The target was a bacterial protein of the Trp operon repressor family.

Target sequence: MQLNKLRKKEVDQLFEAVLTLETIEECYQFFDDLCTVGEIKSLAQRLEVARMLRKGYTYNQIEADTGASTATISRVKRCLHYGTDGYALALDRLEKRTEPEADNKKATSRK

Starting minibinder sequence: GEEDIRDQLKDIIVYLAKLTGGNPSFKDMVFDLAFEIVEKKGDDSEEKQRLIEYIFELLDKYF

In silico complex, binder last:
Amino acid sequence: MQLNKLRKKEVDQLFEAVLTLETIEECYQFFDDLCTVGEIKSLAQRLEVARMLRKGYTYNQIEADTGASTATISRVKRCLHYGTDGYALALDRLEKRTEPEADNKKATSRK
Amino acid sequence: GEEDIRDQLKDIIVYLAKLTGGNPSFKDMVFDLAFEIVEKKGDDSEEKQRLIEYIFELLDKYF
């Protein structure tokens, strides 16, 4: 909600630029220019934390798998509980995109 | 210990609920304040997780 309340033309323009990206390769190009490696890693970490929290993983499991601090995990958990549903929006859409039955084969991985 | 931290969390959340009239728009701010207590005083990840769950219980009750 806070970004929406502080709506600015520059922030709108950033999101419009993101919406033009059509491939993962274009995302790497744009975000590689826009962000440091650390910033990208931090954003990716928060998304994976959100995914794991929604599946019921514990803080210990999430720390082990992602390297996220309890501070990061708790902030993501607050957003899932009280936020604008942005994580759920994106993660639900990602699950629908990657939902073919064949990709859930029971090799050694069930994630 | 954890009981002392739980008492602190309850005291501050109840106080802030009285100050704000329990208005749900303050949940994020109150969470952030209570969270800092957990991060400073909590011992390990399991205790911190239980304390964060308690913050959610208190916020759901009073806000």

All structures and binding effects described here were predicted by computation, and none was measured.

## Mutant 1: Phe56Trp

Binder Phe56, on helix 3, lay against target Lys77, Arg78, His81 and Tyr82. Replacing it with tryptophan decreased predicted affinity, and the starting sequence remained the working design. The mutant could not be placed reliably on the target, possibly because the larger indole did not fit among these residues.

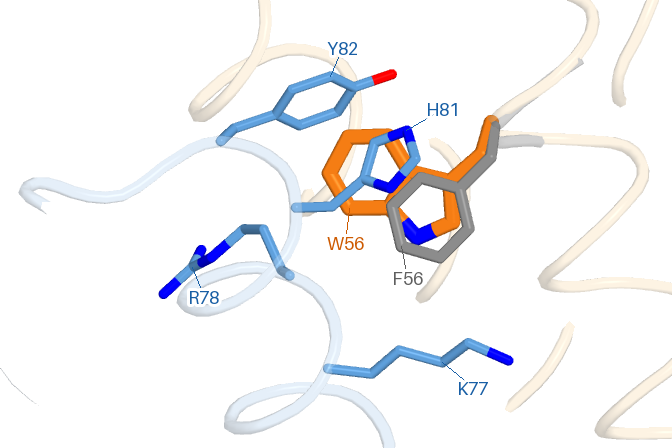
Phe56Trp overlaid on the earlier pose, with the old side chain in gray, the new one in orange, and target Lys77, Arg78, His81 and Tyr82 in blue. Only one of the repeated predictions is pictured each time, with dashes for its possible hydrogen bonds; a bond that most other predictions lack is treated as absent in the text.

## Mutant 2: Ile52Lys

Lysine replaced binder Ile52, a helix 3 residue resting on target Ser74. The mutant ranked worse and was set aside. No dependable bound structure emerged, perhaps reflecting the cost of partly burying a positive charge near target Lys77.

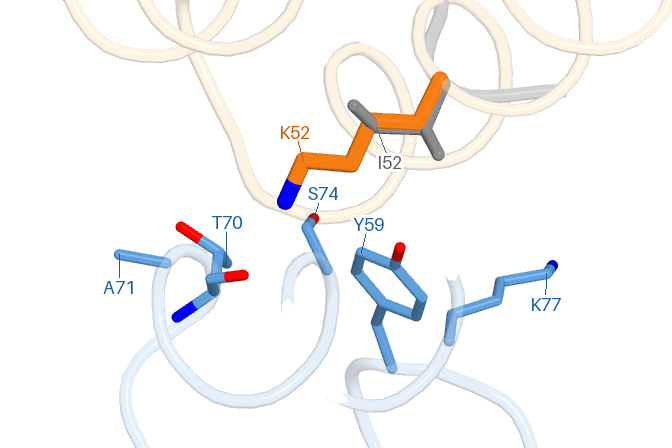
Ile52Lys overlaid on the earlier pose, near target Tyr59, Ser74 and Lys77.

## Mutant 3: Glu39Asp and Glu53Lys

Binder Glu39, on helix 2, hydrogen-bonded to target Thr70 and touched Ala71, while binder Glu53, on helix 3, formed a salt bridge with target Lys77. The double mutant was less likely to bind, by the model, and was dropped. Its placement was uncertain. Lysine may have repelled target Lys77, and aspartate may have fallen short of Thr70, but the two effects were not separated.

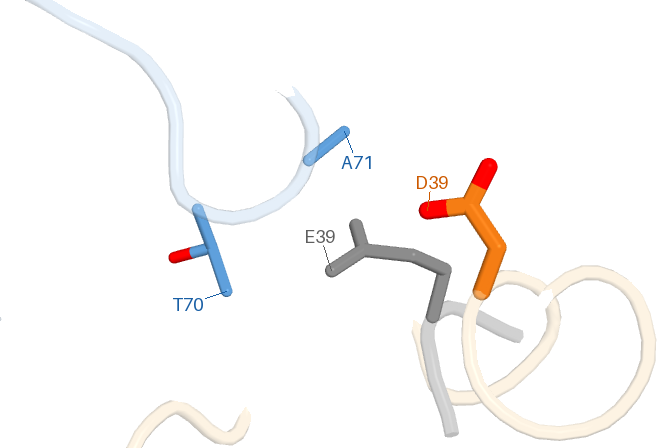
Glu39Asp beside target Thr70 and Ala71.

## Mutant 4: Phe31Leu and Lys48Met

Binder Phe31, on helix 2, contacted target Ser74 and Arg78, and binder Lys48, on helix 3, contacted target Thr70. Together, the substitutions were expected to reduce affinity, and neither was kept. The model gave no reliable complex, so the loss of either the aromatic ring or the amino group could have been responsible.

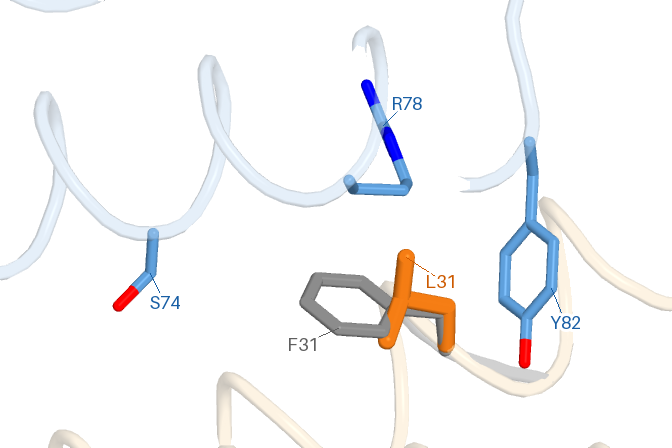
Phe31Leu overlaid on the earlier pose, with target Ser74, Arg78 and Tyr82.

## Mutant 5: Phe56Asp

Aspartate replaced the binder ring nestled among target Lys77, Arg78, His81 and Tyr82. Predicted affinity decreased, and phenylalanine stayed. The binding mode was unresolved. Although the nearby basic residues might attract a carboxylate, that attraction apparently could not replace broad nonpolar packing.

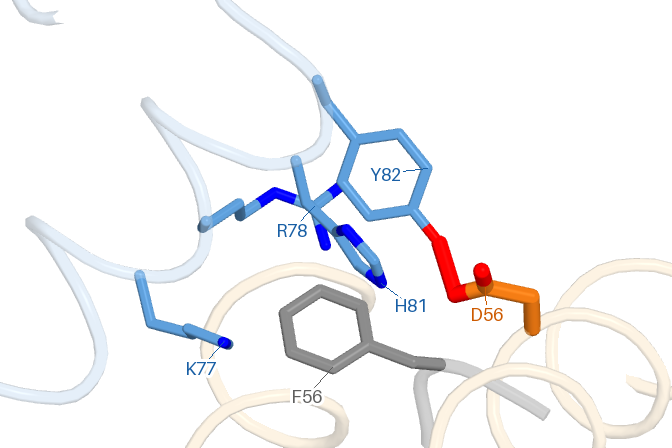
Phe56Asp among target Lys77, Arg78, His81 and Tyr82.

## Mutant 6: Lys27Arg and Glu39Asn

On binder helix 2, Lys27 leaned on target Tyr82, and Glu39 engaged target Thr70 and Ala71. Predicted affinity was essentially unchanged, so the working design stood. Binder Arg27 still touched Tyr82, whereas Asn39 made no persistent contact. The backbone of binder Asp60 gained a hydrogen bond to target Tyr82, and binder Glu53 lost its salt bridge to target Lys77. These changes may have offset one another.

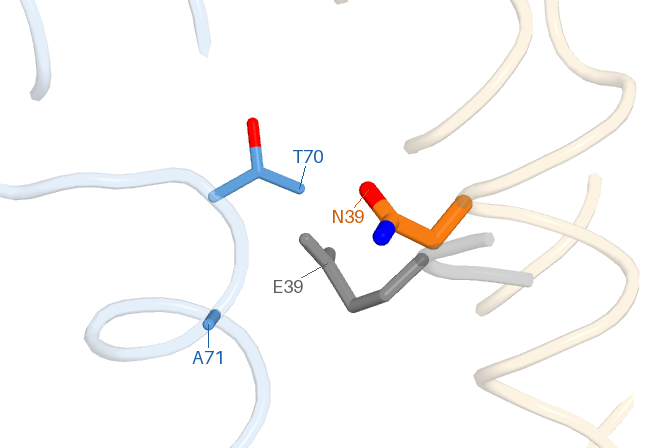
Glu39Asn beside target Thr70 and Ala71.

## Mutant 7: Ile52Met

Binder Ile52, which sat against target Ser74, became methionine. Predicted affinity increased greatly, and this mutant became the working design. Met52 also contacted Ser74, while binder Asp32 lost its salt bridge to target Arg78 and binder Asp60 its hydrogen bond to target Tyr82. The contacts did not explain the gain, although a flexible, unbranched side chain may have fitted the surface more easily.

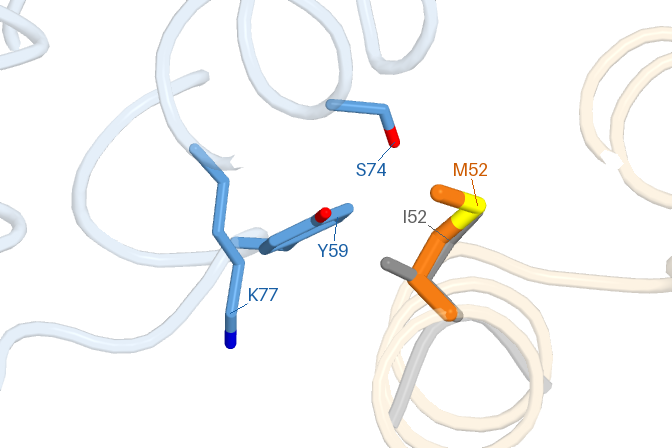
Ile52Met with target Tyr59, Ser74 and Lys77.

## Mutant 8: Phe35Trp and Leu59Ile

Binder Phe35, on helix 2, covered target Ala71, Ser74 and Arg75, and binder Leu59, on helix 3, touched target Tyr82. The mutant ranked far worse than the new working design and was discarded. It had no well-defined bound position. Added bulk at 35 or branching near the backbone at 59 may have disturbed the packing.

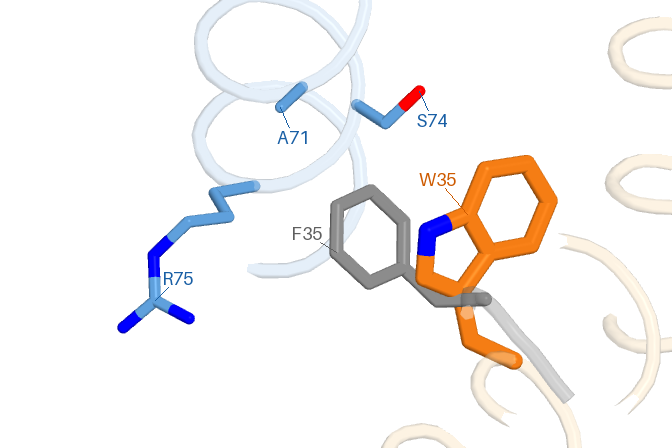
Phe35Trp with target Ala71, Ser74 and Arg75.

## Mutant 9: Asp28Phe and Phe35Ala

On binder helix 2, Asp28 formed a salt bridge with target Arg78, and Phe35 spanned target Ala71, Ser74 and Arg75. The substitutions were predicted to diminish binding and were not retained. Phe28 lay against target Arg78 and Tyr82, while Ala35 had no lasting contact. Binder Asp32 paired with target Arg78 and binder Met52 reached target Tyr59, but binder Asp60 left target His81. The new contacts presumably did not compensate for those lost.

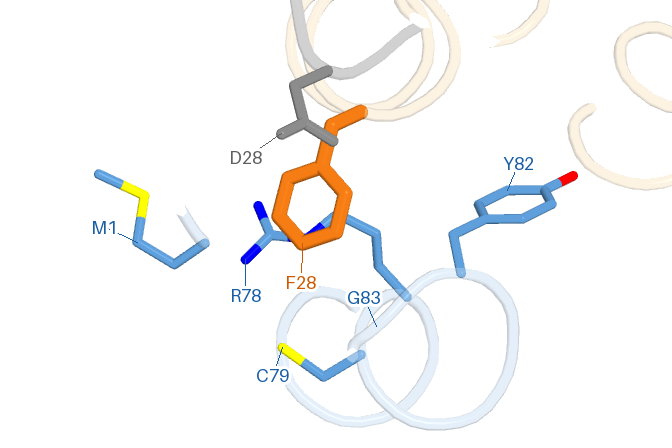
Asp28Phe near target Arg78, Cys79 and Tyr82.

## Mutant 10: Phe31Asp and Met52Trp

Binder Phe31 rested on target Arg78, and binder Met52 on target Ser74. By the model, the double mutant was far less likely to bind, and both residues stayed as they were. No trustworthy complex was obtained. Lost aromatic packing at 31 and crowding at 52 were both plausible causes.

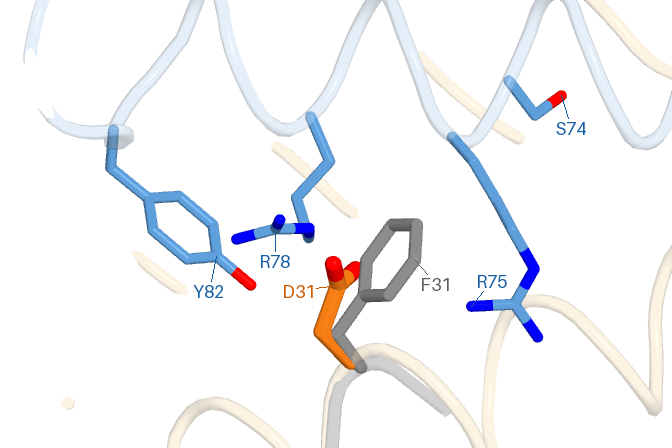
Phe31Asp overlaid on the earlier pose, with target Ser74, Arg75, Arg78 and Tyr82.

## Mutant 11: Gln49Glu

Binder Gln49, on helix 3, touched target Tyr59 and hydrogen-bonded to its backbone. Glutamate was expected to enhance affinity and joined Met52 in the working design. Glu49 preserved both interactions and also contacted target Thr58, while binder Lys48 gained a hydrogen bond to target Thr70. The carboxylate probably made a better acceptor for the backbone NH while keeping the same reach.

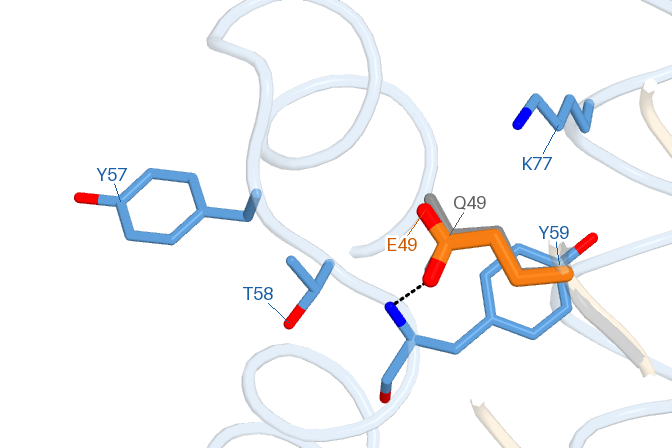
Gln49Glu with target Tyr57, Thr58, Tyr59 and Lys77.

## Mutant 12: Asp28Glu

Binder Asp28, the salt-bridge partner of target Arg78, was lengthened by a methylene group. Predicted affinity decreased, so aspartate was kept. Glu28 only grazed Arg78, which paired with binder Asp32 instead. Binder Lys27 also lost its backbone hydrogen bond to target Tyr82, and binder Asp60 its packing against target His81. Because the charge was unchanged, length appeared to matter here.

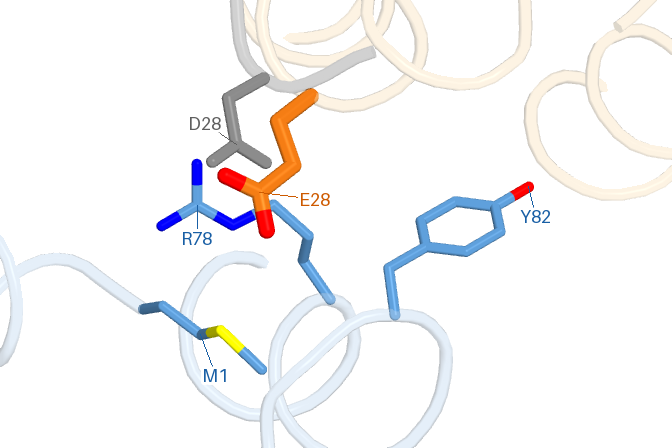
Asp28Glu near target Arg78 and Tyr82.

## Mutant 13: Glu49Ile

Binder Glu49 contacted target Thr58 and Tyr59 and hydrogen-bonded to the latter's backbone. Isoleucine was predicted to diminish binding sharply and was rejected. The model could not settle on a bound arrangement. An isoleucine side chain cannot form hydrogen bonds, so it may have left the target's backbone without a partner.

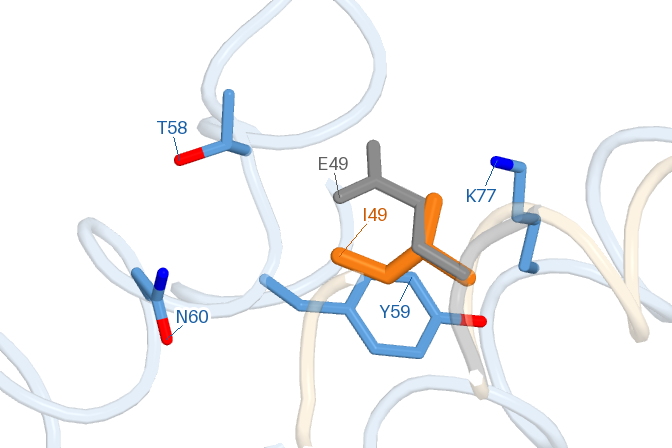
Glu49Ile overlaid on the earlier pose, with target Thr58, Tyr59, Asn60 and Lys77.

## Mutant 14: Phe56Asp

Aspartate again replaced binder Phe56, now in the design carrying Met52 and Glu49, where the ring still met target Lys77, Arg78, His81 and Tyr82. The mutant ranked far worse and was dropped. Its position on the target was uncertain, suggesting that the interface still depended on this ring despite the earlier gains.

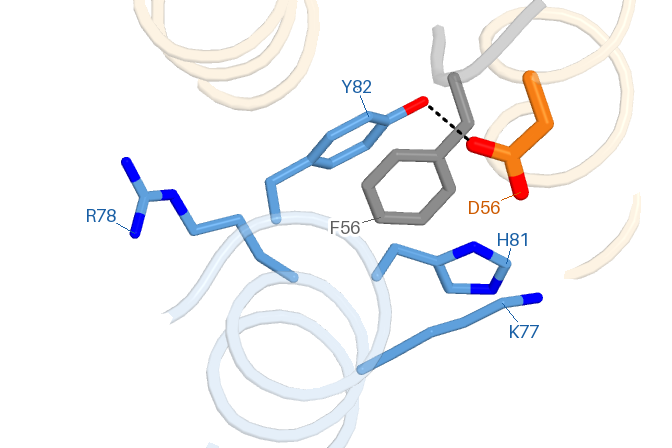
Phe56Asp with target Lys77, Arg78, His81 and Tyr82.

## Mutant 15: Lys27Val

Binder Lys27 engaged target Tyr82 through packing and a backbone hydrogen bond. Valine was expected to reduce affinity and was not adopted. Val27 kept the packing but lost the bond, while binder Asp60 formed hydrogen bonds to Tyr82 and no longer lay against target His81. The short, branched side chain may have shifted this edge of the interface.

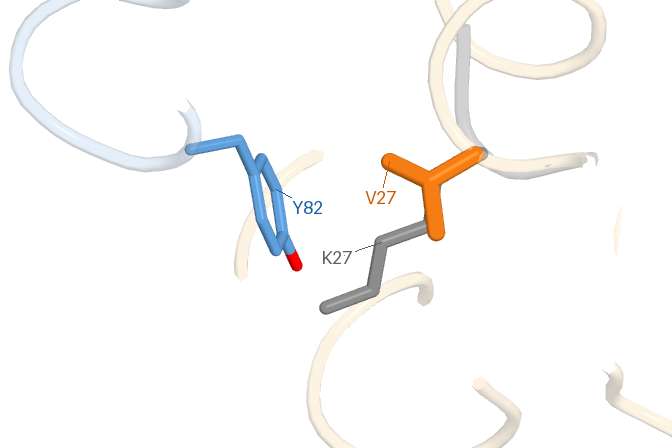
Lys27Val beside target Tyr82.

## Mutant 16: Phe35Val

Valine replaced binder Phe35, which extended over target Ala71, Ser74 and Arg75. Predicted affinity decreased, leaving the working design unchanged. Val35 reached only Ala71. Binder Phe31 gained contact with target Arg75 and binder Glu39 bonded to the Ala71 backbone, but binder Lys27, Glu46 and Lys48 lost hydrogen bonds to target Tyr82, Asn60 and Thr70, respectively. Valine was probably too short to fill the space without rearranging the interface.

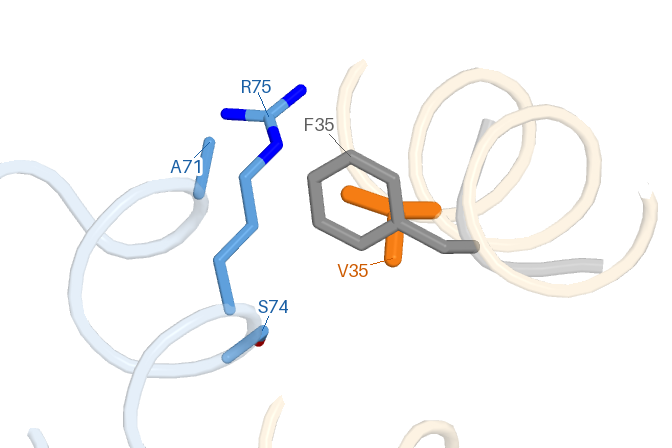
Phe35Val with target Ala71, Ser74 and Arg75.

## Mutant 17: Phe35Leu and Glu53Asp

Binder Phe35 lay over target Ala71, Ser74 and Arg75, and binder Glu53 paired with target Lys77. The substitutions were predicted to boost binding, and both entered the working design. Leu35 contacted Arg75, and Asp53 preserved the salt bridge. Binder Phe31 and Glu39 gained the same contacts as in the valine mutant, this time without the hydrogen-bond losses elsewhere. Modestly smaller side chains may have let the helices seat better, but neither substitution could be credited alone.

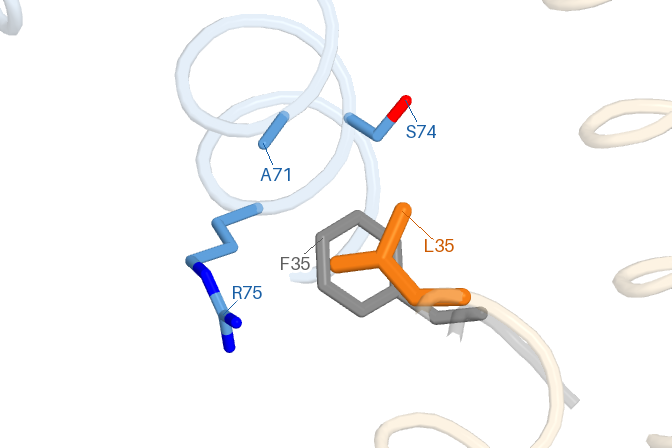
Phe35Leu with target Ala71, Ser74 and Arg75.

## Mutant 18: Phe56Tyr

A hydroxyl was added to binder Phe56, the ring adjoining target Lys77, Arg78, His81 and Tyr82. The mutant ranked worse and was not carried forward. Tyr56 hydrogen-bonded to the backbone of target Ser74 and Arg78 and kept its other contacts except Tyr82, while binder Asp60 lost its packing against target His81. The new bonds apparently did not repay the lost packing and the cost of burying a polar group.

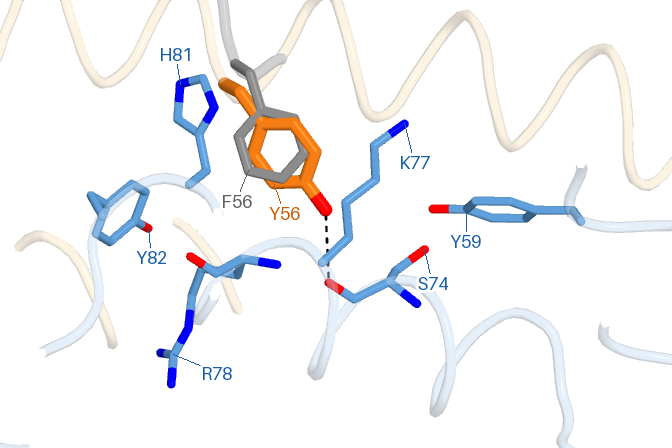
Phe56Tyr among target Ser74, Lys77, Arg78, His81 and Tyr82.

## Mutant 19: Lys48Ser

Binder Lys48 lay along target Thr70 and hydrogen-bonded to it. With serine, predicted affinity decreased steeply, so lysine was retained. Ser48 touched target Tyr59 and Thr70 without that bond. Binder Glu39 left Thr70 for a salt bridge with target Arg75, binder Phe31 lost contact with Arg75, and binder Ser45 picked up target Tyr59 and Asn60. The long lysine may have helped keep both helices aligned around Thr70.

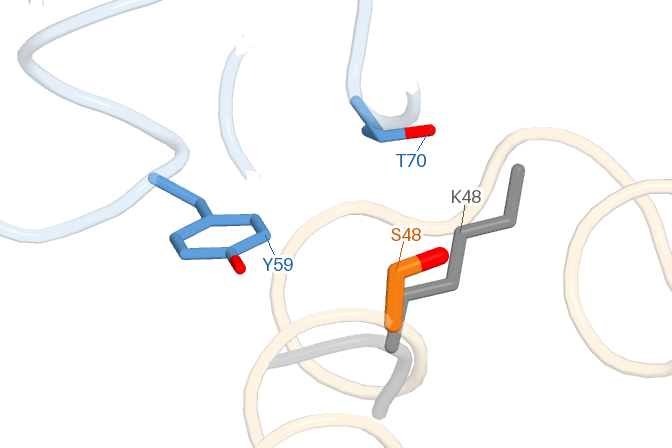
Lys48Ser beside target Tyr59 and Thr70.

## Final design

Mutant 17 was the best overall and ranked far better than the start. It carried Phe35Leu, Gln49Glu, Ile52Met and Glu53Asp.

Final sequence: GEEDIRDQLKDIIVYLAKLTGGNPSFKDMVFDLALEIVEKKGDDSEEKERLMDYIFELLDKYF

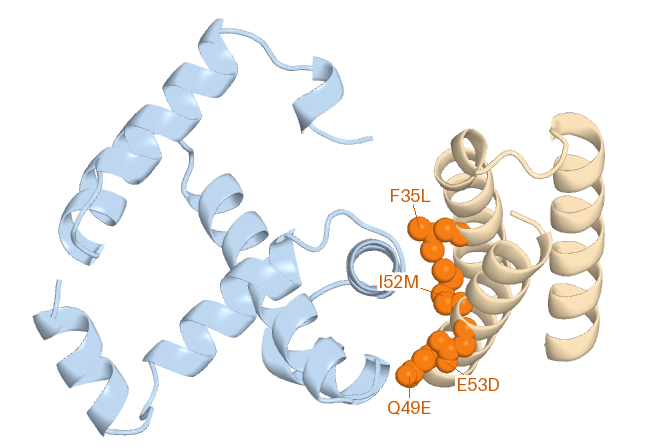
The final complex, with the target in pale blue, the binder in pale orange, and side chains that differ from the start as orange spheres.

## What the predictions favored

Binder helices 2 and 3 carried the interface. At its nonpolar center, the predictions favored Phe56 against target Lys77, Arg78, His81 and Tyr82, and flexible Met52 against target Ser74. Binder Phe31 and Leu35 covered target Arg75, with Phe31 also reaching Arg78, although neither choice was tested in isolation.

Around this center, the model preferred polar binder residues of suitable reach: Glu49 at the backbone of target Tyr59, Lys48 at target Thr70, Lys27 at target Tyr82, and short Asp28 at target Arg78. An acid at binder position 53, facing target Lys77, had support only from double mutants.

The predictions argued against enlarging the binder ring at 56, adding a hydroxyl to it or replacing it with an acid. They also disfavored a positive charge at 52, valine at 27 or 35, isoleucine at 49 and serine at 48. Additional contacts were no guarantee of higher predicted affinity when existing packing or hydrogen bonds were given up to make them.